# Reading a minibinder's interface with L-rhamnose mutarotase

Our target is a bacterial L-rhamnose mutarotase: MQRFMLMLDLKNESKLIQTYENYHQNIPAEIAESIRASGIESMEIYRFENRLVMEIVAHDHFDFEEKSKLDASNEKVQAWEQLMSQFQQVIPGTPEGVKWVLTKQIFKL

And here is the 90-residue minibinder we start from: QTLKELIGELKGVADSFAEKPKVKALSIAIEWVREMVEEDDPEDNIDIMLNFIEENLKPADGKHKKKLEKVKKKFEKMKKEVEAAASASQ

The two are predicted to dock like this:
Amino acid sequence: MQRFMLMLDLKNESKLIQTYENYHQNIPAEIAESIRASGIESMEIYRFENRLVMEIVAHDHFDFEEKSKLDASNEKVQAWEQLMSQFQQVIPGTPEGVKWVLTKQIFKL
Amino acid sequence: QTLKELIGELKGVADSFAEKPKVKALSIAIEWVREMVEEDDPEDNIDIMLNFIEENLKPADGKHKKKLEKVKKKFEKMKKEVEAAASASQ
């Protein structure tokens, strides 16, 4: 199993933040299926203020570039990404073309 | 006309020129918003639709442009009505 921690910001407007959370209470089945088909076993999103942290636990063969390729050819994933982009803003320093920035583990007890 | 009905109208317009993959994906997103919308808190969903019209729906010809402008004006009117009602309740 592989474990990843990613970060992204929301636009800092309380109504937009609430609407974003509402969309995640019952995500489209096709989006959940796409996530699992990519080799992700669990995905959890946490929020503090306008900052999100996403934990992914994935199978050993999971690869971000392969998922990105599959997502690009999936019309429903593209639809979801266009909708989510209305709420999201990239964290300063995020590489071009990236939304969810991968974090570096700096400590493990 | 409810927000849900107006979003449906926009979906119909988007579908009339959804042969391009980008417009087809957007039509799917519009339908998801239509299914999830709650009429008692409409502001964010109105703004979502206006942004789709302004930034993402690129009409292929003047006929599609007229259809989009007609629907866009309806969303703008609804937004003004919602804003006016919010101000009056304060």

The site is mostly helical and joins two stretches of the target, K15 to I31 and E75 to F87. The binder lays its second and third helices across them, with its W32 against the target's P28, I31, K76, A79 and W80.

Every structure and outcome we discuss is predicted by computation, not measured. Each round mutates the best design so far, which I call the parent sequence, and mutated residues always belong to the binder.

## The middle of the site

We begin with V33S and I48Y together. V33 rests on the target's L83, while I48 lies against Q86 and F87, with a backbone hydrogen bond to Q86. Evaluated for its effect on binding, the pair gets a strongly unfavorable prediction. No reliable pose emerges, so we cannot read contacts or divide the blame, and the parent stays.

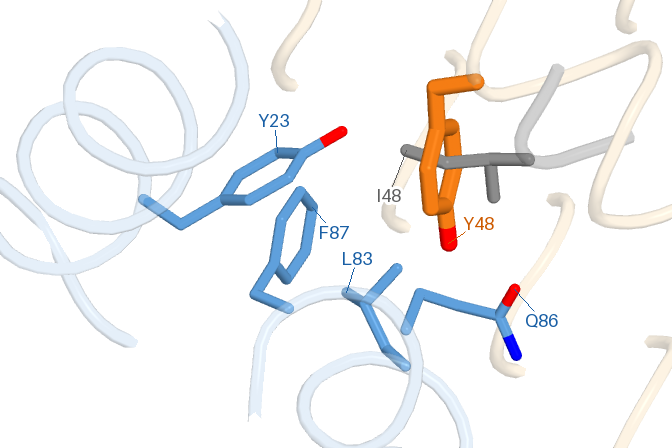
Here is I48Y near the target's Y23, L83, Q86 and F87, with the old side chain gray, the new one orange and target residues blue. Only one of the repeated predictions is pictured each time, with dashes for its possible hydrogen bonds; the discussion ignores those that don't recur across predictions.

Next come A29F and I48L. A29 touches the target's A79, and I48 again starts against Q86 and F87. Following these mutations, the complex is predicted to be far less stable. The binder again cannot be placed with confidence, so no contacts explain the loss, and we keep neither change.

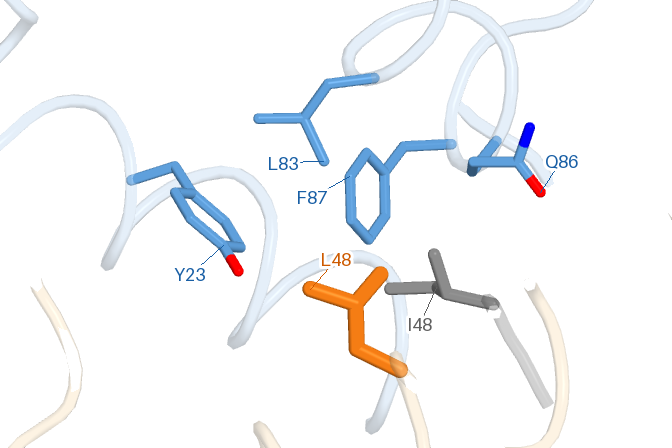
This is I48L among the target's Y23, L83, Q86 and F87.

## Along the target's E75 to Q82

Now take A25I, on the second helix, where the alanine meets the target's Q78 and A79. Against the parent sequence, predicted binding is stronger. Isoleucine also reaches E75, and elsewhere the binder's D44 gains a hydrogen bond to the backbone of the target's L16. The larger side chain probably covers surface that alanine leaves open. We carry A25I forward.

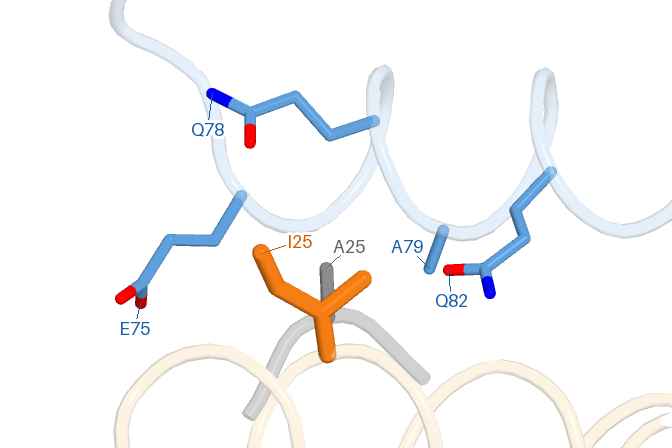
A25I appears beside the target's E75, Q78, A79 and Q82.

Next door, L26F replaces a leucine that only grazes the target's Q82. This variant is predicted to be about as good a binder as its parent. The ring settles on Q82, but hydrogen bonds to the target's T19 and Q86 drop out elsewhere, perhaps cancelling the gain. Leucine stays.

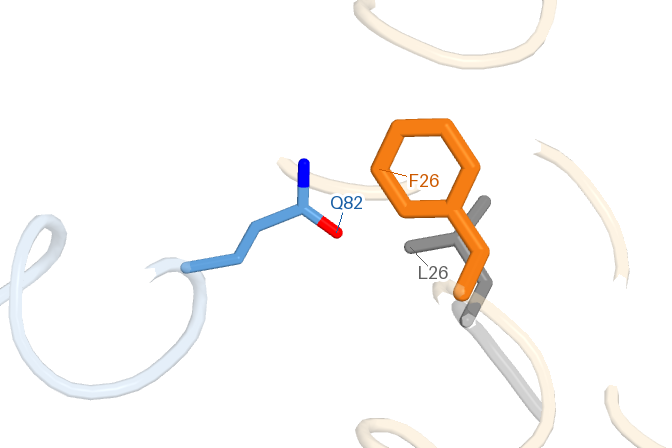
Here we see L26F with the target's Q82.

## From K15 across to the Q78–F87 stretch

D47N changes a third-helix aspartate that just brushes the target's Q86. If we introduce it, the computed verdict is essentially no change. The asparagine finds no lasting partner, which suggests that this charge matters little, and we keep D47.

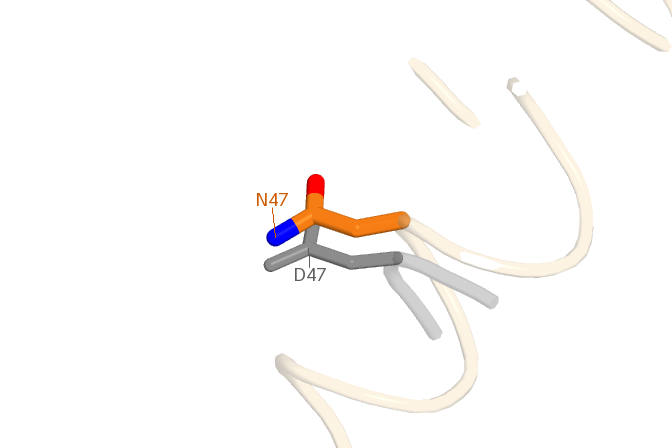
D47N is shown with no target residue close enough to draw.

The next round pairs D41L with N51T. In the binder's loop, D41 forms a salt bridge with the target's K15, while on the third helix N51 touches and hydrogen-bonds to Q86. Introduced into the parent sequence, they produce no appreciable change in predicted binding. L41 now leans on the target's Q18, and T51 still touches Q86. New packing may offset the lost polar bonds, but neither mutation is retained.

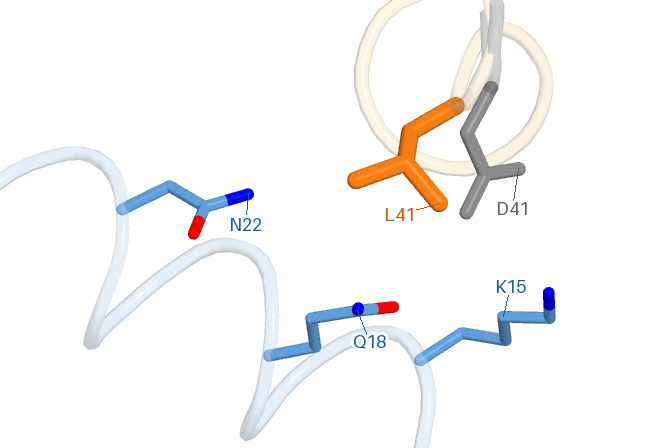
This view places D41L beside the target's K15, Q18 and N22.

What about I25W, where isoleucine covers the target's E75, Q78 and A79? The computed call on binding is unfavorable. Tryptophan touches the same residues, while the binder's K24 loses its packing against E75. The big ring probably crowds its surroundings without reaching anything new, so I25 stays.

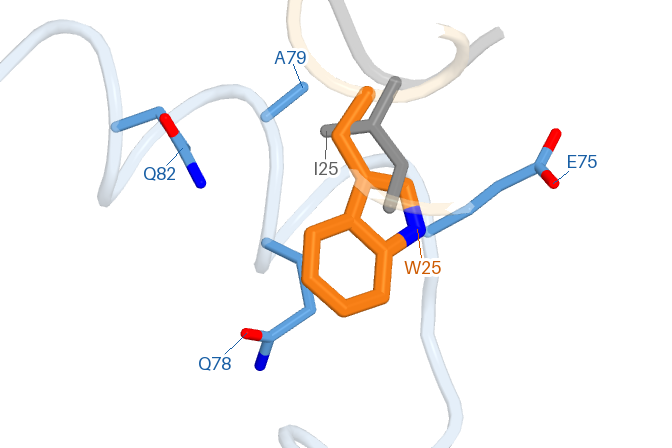
I25W is drawn with the target's E75, Q78, A79 and Q82.

Now consider D44V, on the third helix. The aspartate lies against the target's K15 and L16, hydrogen-bonding to T19 and the L16 backbone. Following this mutation, the modelled complex is far more stable. Valine gives up those bonds and nestles against K15, L16, T19 and F87, while the binder's I48 gains contact with the target's L83.

Why would that trade pay? Burying a carboxylate means stripping away its water, and a patch lined by leucine and phenylalanine likely offers too little in return. D44V joins the parent sequence.

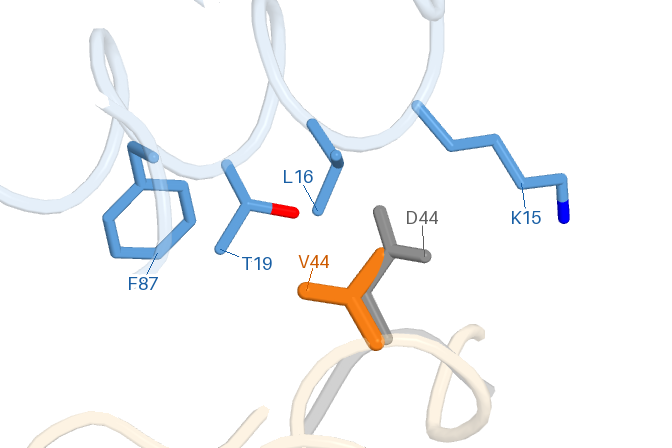
Here is D44V among the target's K15, L16, T19 and F87.

## Around A79, Q82 and L83

F52Y adds a hydroxyl to a ring resting on the target's L83 and Q86. Compared with the parent, predicted binding is roughly equivalent. Tyrosine keeps Q86 and touches and hydrogen-bonds to Q82, but leaves L83. That looks like an even trade, and we keep F52.

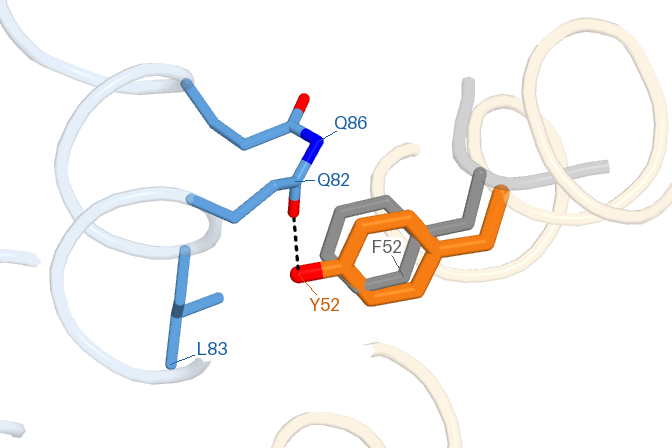
F52Y appears with the target's Q82, L83 and Q86.

We return to A29F, this time alone, at the alanine facing the target's A79. The variant is predicted to be a far worse binder than its parent. The ring lands on Q82 and L83 instead, and the binder's V44 and I48 lose the target's F87 and L83, respectively. The helices probably approach too closely here for so much bulk. Alanine stays.

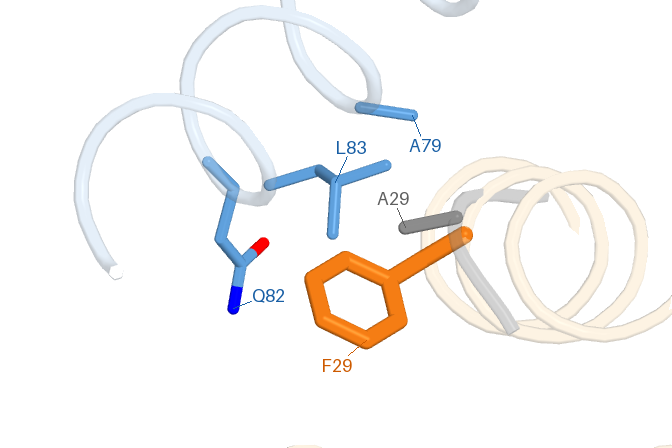
This is A29F beside the target's A79, Q82 and L83.

## The two ends and the surface between

I25H and V44Q arrive together. I25 currently touches the target's Q78 and A79, and V44 touches K15, L16, T19 and F87. If both are introduced, the predicted verdict is severe impairment. Histidine keeps its neighbors and adds E75, while glutamine loses F87. Polar groups may suit these patches poorly, though we cannot separate their effects. Both are dropped.

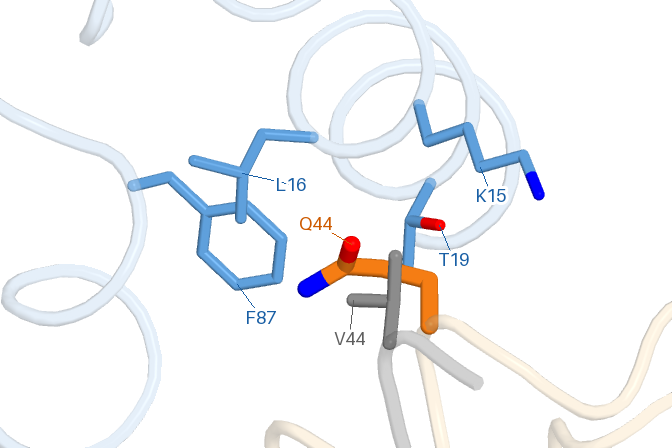
V44Q is shown with the target's K15, L16, T19 and F87.

I25V shortens that same isoleucine over the target's Q78 and A79. Placed in the parent sequence, it produces little net change in computed binding. Valine touches E75, Q78 and A79, so a compact branched side chain seems sufficient. The parent keeps isoleucine.

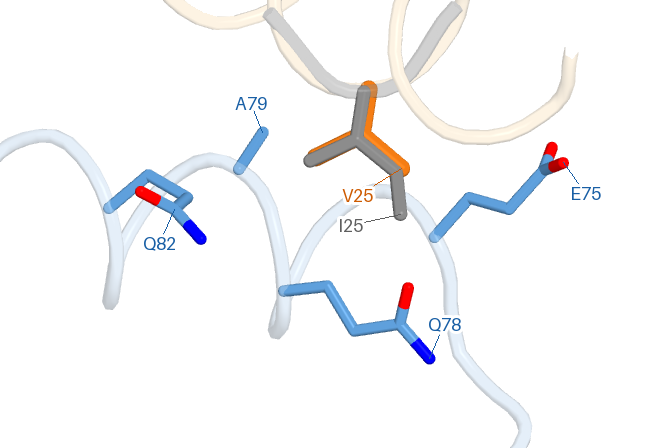
Here I25V faces the target's E75, Q78, A79 and Q82.

Now we pair I28V with E43Q. I28 lies on the target's E75 and A79, and E43 forms a salt bridge with K15. The predicted effect on binding is about neutral. V28 touches K76 and A79, while Q43 scarcely reaches K15. That bridge may be dispensable because the binder's D41 also pairs with K15. We take neither forward.

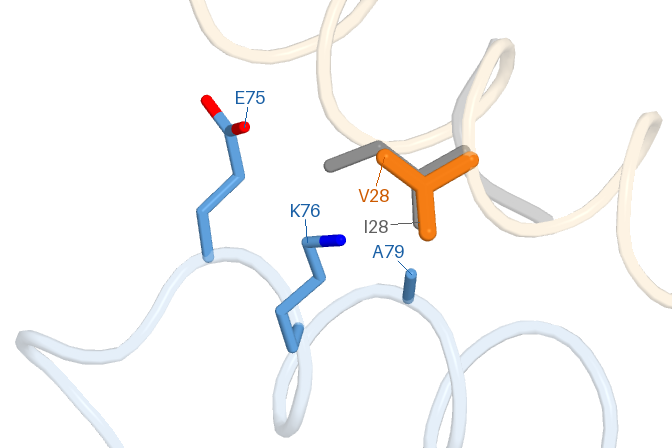
I28V is drawn beside the target's E75, K76 and A79.

Then come E43R and F52R, changing the glutamate paired with the target's K15 and the ring on its L83 and Q86. With both in place, the modelled complex is much less stable. R43 puts positive charge near K15, and R52 hydrogen-bonds to Q86 but loses L83. Repulsion and lost nonpolar packing could each contribute, and the parent stands.

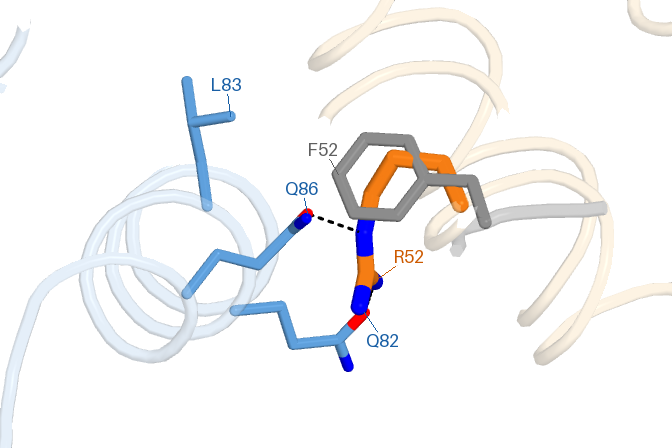
This view shows F52R with the target's Q82, L83 and Q86.

I25A and F52L shrink the side chains over the target's Q78 and A79 and over its L83 and Q86, respectively. Against the parent sequence, predicted binding is far weaker. A25 hardly reaches A79, and L52 shifts to Q82. We have already seen alanine trail isoleucine, so leucine's share is uncertain. Neither is kept.

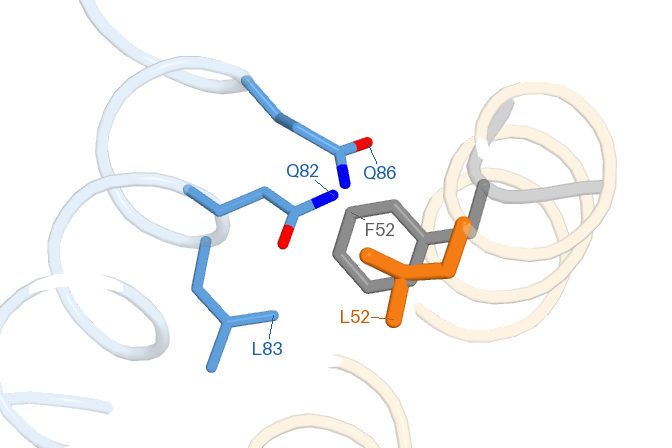
F52L appears beside the target's Q82, L83 and Q86.

## The loop near T19 and N22

D40N sits in the binder's loop and P59E in its third helix, and neither original residue touches the target steadily. The double variant is predicted to be a better binder than its parent. N40 rests on the target's T19 and hydrogen-bonds to N22, which also gains contacts with the binder's M36 and E39. Meanwhile, V44 loses the target's F87, and N45 loses its hydrogen bond to the target's Y23.

E59 makes no steady contact, although replacing a proline may help the helix. Either mutation could contribute, and we keep both.

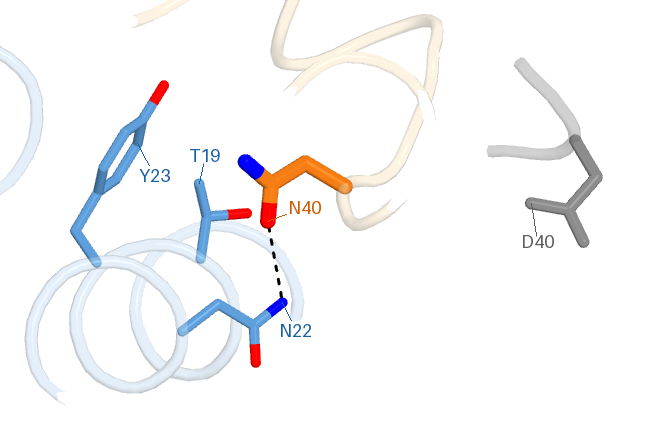
D40N is shown near the target's T19, N22 and Y23, with the old binder laid onto the new pose.

## The whole interface

The best design overall carries A25I, D40N, D44V and P59E: QTLKELIGELKGVADSFAEKPKVKILSIAIEWVREMVEENDPEVNIDIMLNFIEENLKEADGKHKKKLEKVKKKFEKMKKEVEAAASASQ

It is predicted to bind far better than the start, and its interface is modelled with confidence.

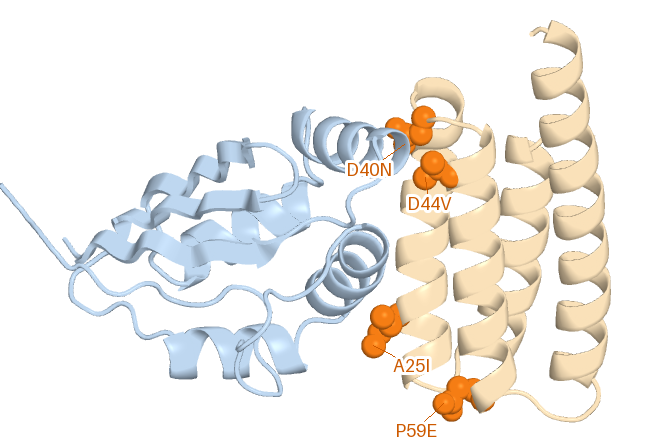
The whole final complex has the target in pale blue, the binder in pale orange and the side chains that differ from the start as orange spheres.

So what does this target want? The predictions favor compact, branched, nonpolar side chains at both ends of the binder's footprint: valine at 44, against the target's L16 and T19, and isoleucine or valine at 25, against Q78 and A79. Between them, they favor a small residue at 29 and an aromatic ring at 52, though the non-aromatic replacements come only in pairs.

The binder's W32, V33 and I48 supply central packing, but none is tested alone. Around the loop, the favored design has a neutral hydrogen-bonding N40, introduced alongside E59, and acidic residues facing the target's K15.

The predictions argue against tryptophan or alanine at 25, phenylalanine at 29 and aspartate at 44. More tentatively, they also argue against polar replacements in the packed patches and positive charge beside the target's K15.